# Minibinder interface review: DUF1840 domain-containing protein

The target was a DUF1840 domain-containing protein from an unclassified Halothiobacillus.

Target sequence: MPQINPDEENFIMVTFTCRADASITMSEKDAFSMLEIMGQDTIVPGSILEADVPEAFHRLEAAIDARNSANPVKESAEKDILKGTVHLAQALVDLFAAAVKNQCNVTWFESSSLI

Starting binder: NDDDADAEDELREILREFQQPIQQFQEFQRQMLENFGGDGNKDLLEYLYQQFQGFIKEQQDKLDEAFRRFRERRRRQ

The predicted pose of the binder on its target:
Amino acid sequence: MPQINPDEENFIMVTFTCRADASITMSEKDAFSMLEIMGQDTIVPGSILEADVPEAFHRLEAAIDARNSANPVKESAEKDILKGTVHLAQALVDLFAAAVKNQCNVTWFESSSLI
Amino acid sequence: NDDDADAEDELREILREFQQPIQQFQEFQRQMLENFGGDGNKDLLEYLYQQFQGFIKEQQDKLDEAFRRFRERRRRQ
């Protein structure tokens, strides 16, 4: 048996949701990057209650703005990380903006890549 | 502080209780695709996708109510 790593084929996805907008699904790796940017522990499931959502939103926006202000970024490793996740980060900003406007909690759950 | 640790444990239990129905729903989806999903059965895939989005929204609404009750209990203690 050349394959000894039985859990390597599990694609764990994470879905972010709030009642005010459509959900956003991404890989666990991408989700952990977003959580770290927002100052959250990388623990799934989790939630940011509505009182704390504006700070998470601002951190996410600031990270995107910092990437744009450093254009072009000479740090190729950081650019590669953000390059693959920029569209996900922007979609998550839209979710969090809706959550701020509607004073909603934001929650994330483990999901599957089936659909 | 024991009160803070208890609150975090309660919050994580609330989240775990809502995670489980989502995993059960996705197992149902997997079985539907296995039993009725041939290659290119896009009608089934779209149906399951729409049902999943509705289910997630319903679970979020229930979770928001649970969080509201949680905050009210902590505030009055």
């Amino acid at each position: 048996m050349p394959q000894i790593n039985p859990d390597e084929e599990n694609f764990i996805m994470v879905t972010f949701t709030c009642r005010a907008d459509a959900s956003i699904t991404m890989s666990e790796k991408d989700a952990f990057s977003m959580l770290e940017i927002m100052g959250q522990d990388t623990i799934v499931p989790g939630s940011i209650l509505e009182a704390d959502v504006p700070e998470a939103f601002h951190r996410l926006e600031a990270a995107i703005d910092a990437r744009n202000s450093a254009n072009p970024v000479k740090e190729s490793a950081e650019k590669d990380i953000l390059k693959g996740t920029v569209h996900l980060a922007q979609a998550l900003v839209d979710l969090f903006a809706a959550a701020v406007k509607n004073q909603c909690n934001v929650t994330w759950f483990e999901s599957s890549s089936l659909i | 502080n024991d009160d803070d640790a208890d609150a975090e444990d309660e919050l994580r239990e609330i989240l775990r209780e809502f995670q489980q129905p989502i995993q059960q729903f996705q197992e149902f989806q997997r079985q539907m695709l296995e039993n009725f999903g041939g290659d290119g059965n896009k009608d089934l895939l779209e149906y399951l996708y729409q049902q999943f989005q509705g289910f997630i929204k319903e679970q979020q609404d229930k979770l928001d109510e649970a969080f509201r009750r949680f905050r009210e209990r902590r505030r009055r203690q």

Nothing was measured in the laboratory; all structures and binding effects here are computed predictions.

## The target's tail and the patch around L49

The first design replaced R with K at binder position 30, where arginine had rested against the target's L114. The change was predicted to be harmless. Lysine kept the positive charge and formed a salt bridge with target E9, perhaps offsetting the lost packing. The starting binder remained the reference, the best design so far.

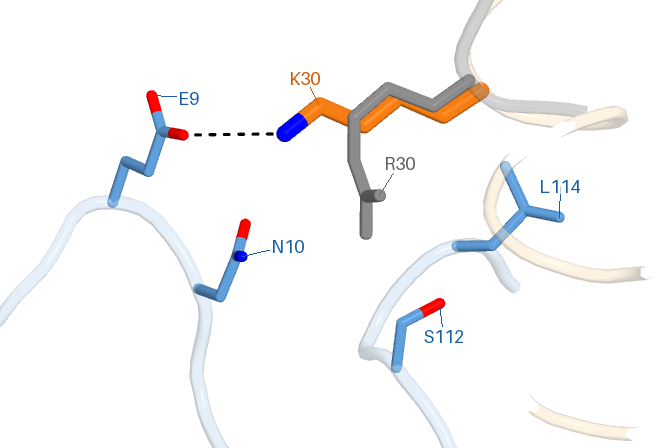
R to K at position 30 near target E9 and L114, with the old side chain gray, the new one orange and target residues blue. Here and below, any dashes link polar atoms that lie close in one sampled model; a bond that most other predictions lack is treated as absent in the text.

Next came L to N at position 15, I to F at 22 and F to Y at 67. The leucine had touched target P45 and G46, the isoleucine F109, and the phenylalanine S47, L49 and N105. This was a poorer predicted binder, with no reliable pose, and was dropped. Added polarity or bulk may have disturbed these nonpolar contacts.

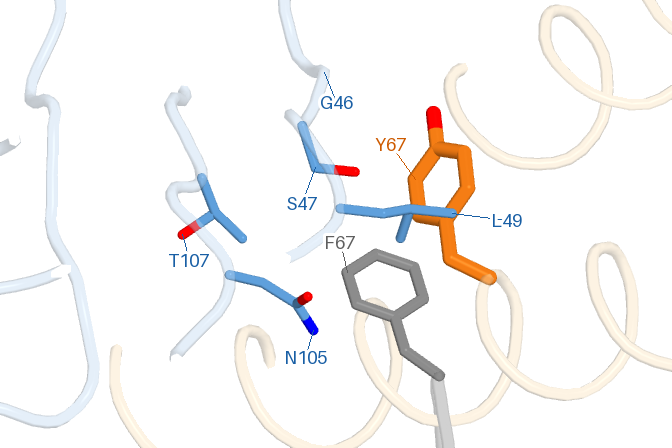
F to Y at position 67, near target S47, L49 and N105.

Another design combined R to L at position 30, F to A at 36 and F to R at 67. Binder R30 and F67 had contacted the target's L114 and its L49 patch, respectively, while F36 had no consistent partner. The predicted effect was strongly negative, and the reference stayed. Placement became uncertain, plausibly because a charged side chain suited the L49 patch badly.

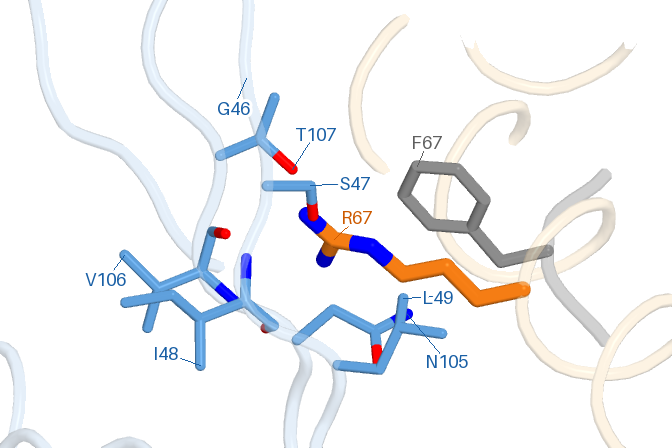
F to R at position 67, overlaid on the earlier pose near target S47, L49 and N105.

## The strand ending at S112

Q to E at position 26 was tested alone. The glutamine had lain against target S111 and S112, hydrogen bonding to the S112 backbone. The predicted effect was neutral, so the reference did not change. The similarly shaped glutamate preserved those interactions, although binder R30 left target L114.

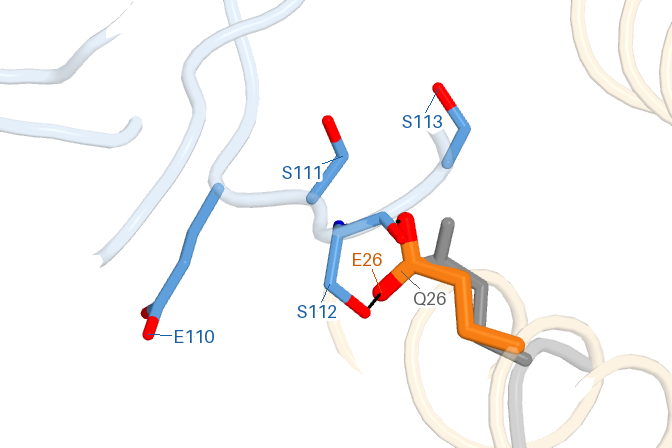
Q to E at position 26, beside target S111 and S112.

Q to Y at position 26 was then paired with I to S at 56, altering the partner of target S112 and a residue that only grazed target T17. The pair was predicted to be very harmful and was discarded. No dependable pose emerged. Tyrosine may have fitted the backbone bond poorly, or serine may have weakened the binder's own packing.

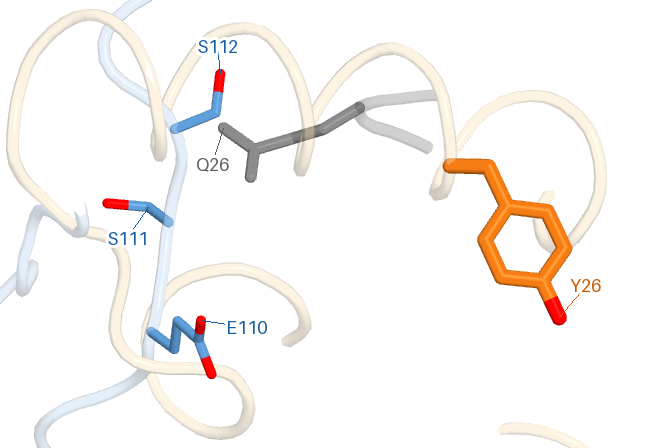
Q to Y at position 26, overlaid on the earlier pose beside target S111 and S112.

## The surface around R19, S23 and F109

R to K at position 30 returned with Q to R at 50 and D to L at 61. Binder R30 had touched target L114, Q50 had no steady contact, and D61 merely brushed target R19. The result was a better predicted binder and became the reference.

Binder L61 now packed against target R19, while K30 and R50 held no lasting contacts. Binder F52 also reached target F109, and Q53 bonded to the target's S23 backbone. Leucine against arginine's aliphatic stem is a plausible explanation, but that replacement was never isolated.

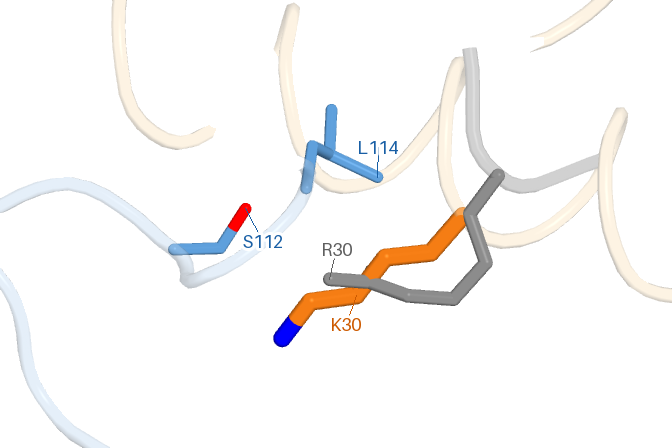
R to K at position 30, near target S112 and L114.

The following design made Q to G at position 26 and Q to Y at 53. These glutamines had hydrogen bonded to target S112 and S23, respectively. It was a much poorer predicted binder, could not be placed confidently and was set aside. Glycine removes the bonding side chain and tends to loosen helices, while tyrosine may have been too bulky for S23.

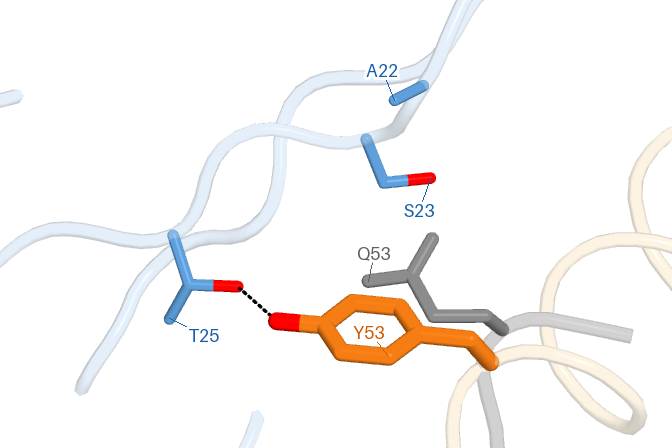
Q to Y at position 53, near target A22, S23 and T25.

F to Y at position 18 came with E to Y at 46 and Q to L at 60. Binder F18 had packed on target T107 and F109, and E46 had no regular partner. Q60 had touched target C18 and R19 and hydrogen bonded to T107. The predicted effect was sharply negative, leaving the reference in place. The pose was unresolved, but leucine cannot make that side-chain bond, and a hydroxyl at 18 may have been costly to bury.

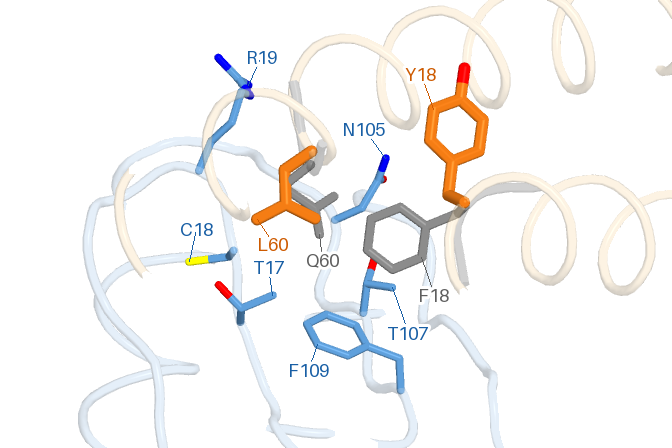
Q to L at position 60 and F to Y at 18, around target C18, R19, T107 and F109.

One design joined I to V at position 56, L to E at 61 and F to R at 67. The old residues had packed on target T17 and F109, on R19, and on the L49 patch, respectively. Together the replacements were predicted to be highly harmful, and none was kept. With no trustworthy pose, the cause was unclear, though arginine at 67 had now appeared in another large loss.

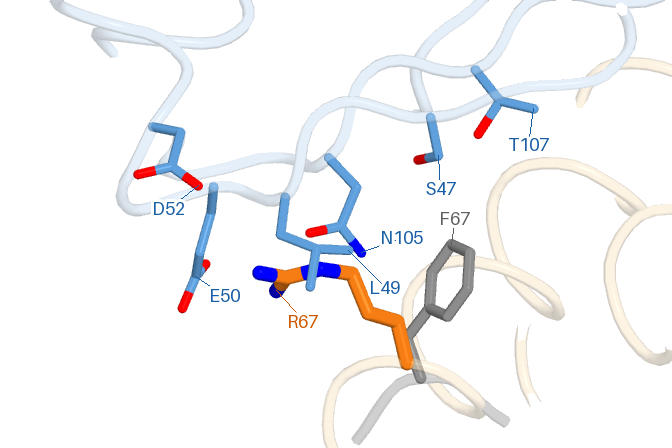
F to R at position 67, overlaid on the earlier pose near target S47, L49 and N105.

## The face from P45 to E110

Q to N at position 19, Q to E at 26 and F to W at 52 were tried together. Binder Q19 had touched target P45 and bonded to the E110 backbone, Q26 had bonded to S112, and F52 had met F109. This much poorer predicted binder was not retained.

Binder E26 kept its bond and W52 added contact with target I115, but N19 lost the E110 bond. Binder L15 also left target P45, and Q53 lost its S23 backbone bond. Since glutamate at 26 had been tolerated alone, the shorter asparagine or larger tryptophan seemed the likelier cause.

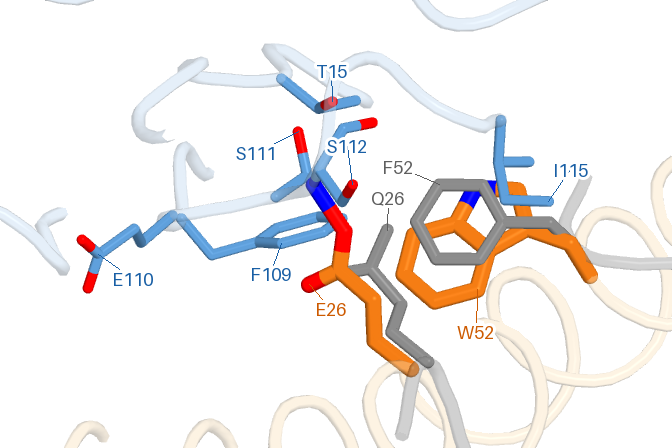
Q to E at position 26 and F to W at 52, near target F109, S111, S112 and I115.

The next replacements were I to E at position 22, L to A at 63 and F to V at 67. The originals had covered target F109, T107 and the L49 patch, respectively. The predicted effect was heavily negative, and the reference stood. No convincing pose remained, probably reflecting a charge beside an aromatic ring, reduced packing, or both.

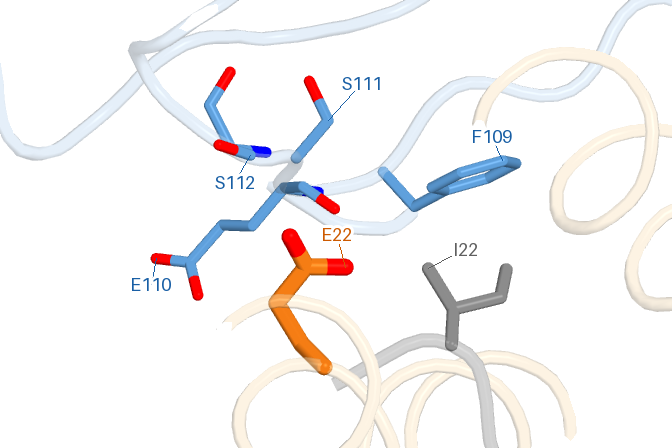
I to E at position 22, near target F109 and E110.

L to N at position 15 reappeared alongside D to N at 64. The leucine had contacted target P45 and G46, while the aspartate had formed a salt bridge with R19 and a hydrogen bond with N105. The combination was predicted to be very harmful and was abandoned. Its pose was uncertain, and losing either the nonpolar contact or the charge pair could explain the decline.

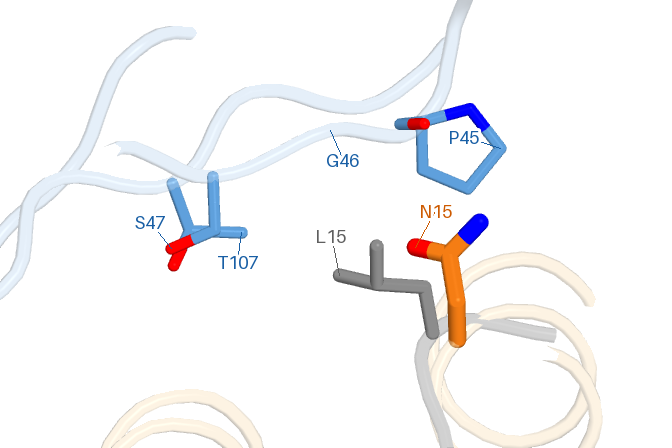
L to N at position 15, overlaid on the earlier pose near target P45 and G46.

## Along the two binder helices

A single replacement, L to F at position 11, altered a residue with no stable target contact. It was predicted to be helpful and entered the reference. The ring reached target S47 and L49, suggesting that the larger side chain filled unused space. The gain came despite binder Q26 losing its S112 bond and L33 leaving target L114.

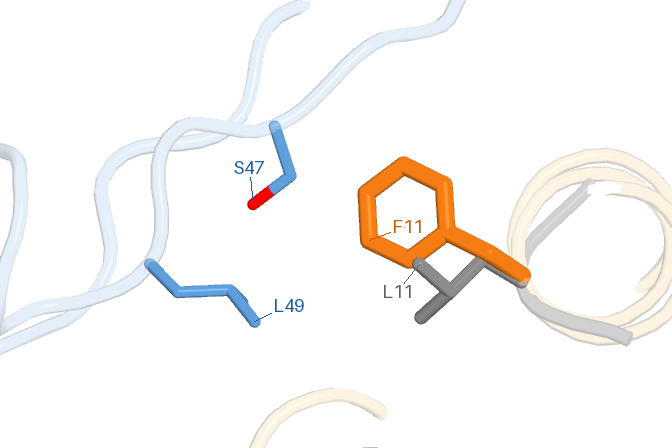
L to F at position 11, beside target S47 and L49.

Q to E at position 26 was then combined with F to K at 52. The glutamine had by now touched only target S111, and the phenylalanine had rested on F109. The predicted effect was positive, and both were carried forward.

Binder E26 and K52 each hydrogen bonded to the target's S112 backbone, and K52, Q29 and L48 gained packing on target I115. The pair may have secured the target's tail, though their separate contributions were unknown.

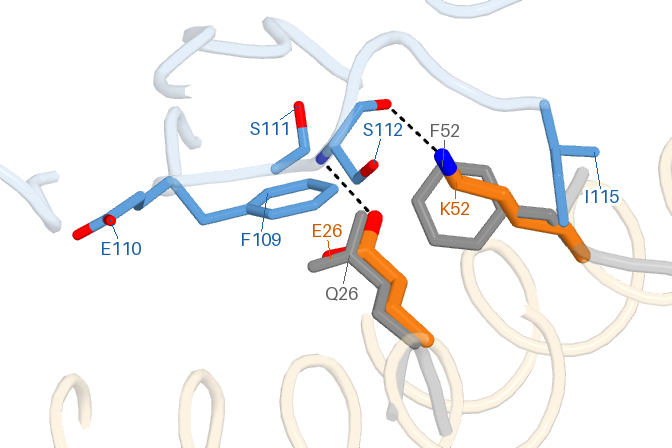
Q to E at position 26 and F to K at 52, near target F109, S112 and I115.

P to A at position 21 and G to A at 54 accompanied I to V at 56. Only the isoleucine had steadily touched the target, at T17 and F109. This design was a better predicted binder and took over as the reference.

Valine retained those contacts, neither alanine gained any, and binder Y49 left target I115, so the contacts did not explain the improvement. Alanine favors helices more than proline or glycine does, which may have steadied the binder.

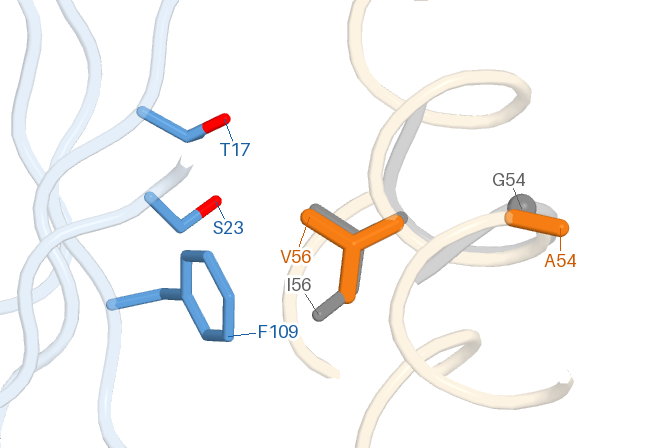
I to V at position 56 and G to A at 54, near target T17, S23 and F109.

L to F at position 15 changed only the residue lying on target P45 and G46. It was predicted to be strongly harmful, so leucine stayed. The ring extended to target S47, but binder F11 lost L49, suggesting that the neighboring phenylalanines competed for room.

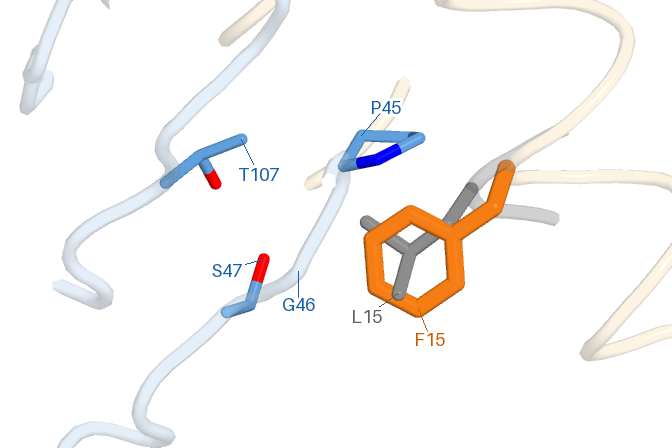
L to F at position 15, near target P45, G46 and S47.

F to Y at position 11 was tried with E to I at 26 and V to K at 56. Binder F11 had packed on target L49, E26 had bonded to S112, and V56 had touched T17 and F109. The predicted effect was severely negative, and the reference was kept. No credible pose was found. Isoleucine cannot supply the side-chain hydrogen bond, and the other replacements put polar groups at nonpolar contacts.

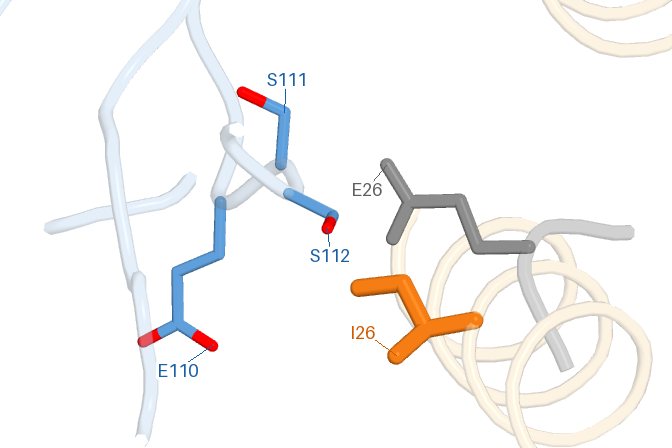
E to I at position 26, beside target E110, S111 and S112.

## The interface as a whole

The best design was the reference established by the replacements at 21, 54 and 56. It also carried F11, E26, K30, R50, K52 and L61. It was a far better predicted binder than the start, with a confidently modelled interface.

Final binder: NDDDADAEDEFREILREFQQAIQQFEEFQKQMLENFGGDGNKDLLEYLYRQKQAFVKEQQLKLDEAFRRFRERRRRQ

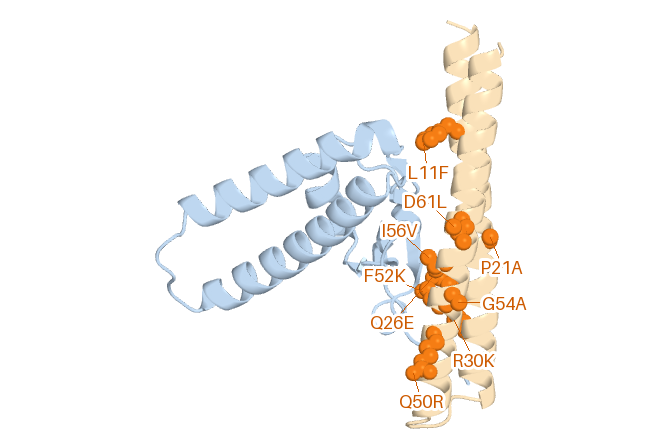
The final complex, with the target pale blue, the binder pale orange and side chains that differ from the start as orange spheres.

The predictions favor nonpolar side chains of well-matched size across the target's strands: binder F11 and F67 at target L49, L15 at P45 and G46, and F18, I22, V56 and L63 over T107 and F109. At the edges, binder L61 covers target R19, while Q29, L48 and K52 meet I115.

They also favor keeping polar partners around that core: binder Q19 for the target's E110 backbone, E or Q at 26 for the S112 backbone, Q60 for T107, D64 for R19 and N105, and R71 for E50. Alanine appears suitable at helix positions 21 and 54, which lack steady target contacts.

The clearest predicted replacement to avoid is phenylalanine at 15 beside F11. On weaker evidence from combined replacements, the predictions also discourage shortening Q19, removing the polar anchors, and placing charged or polar groups in the nonpolar core, especially at 15, 22 and 67.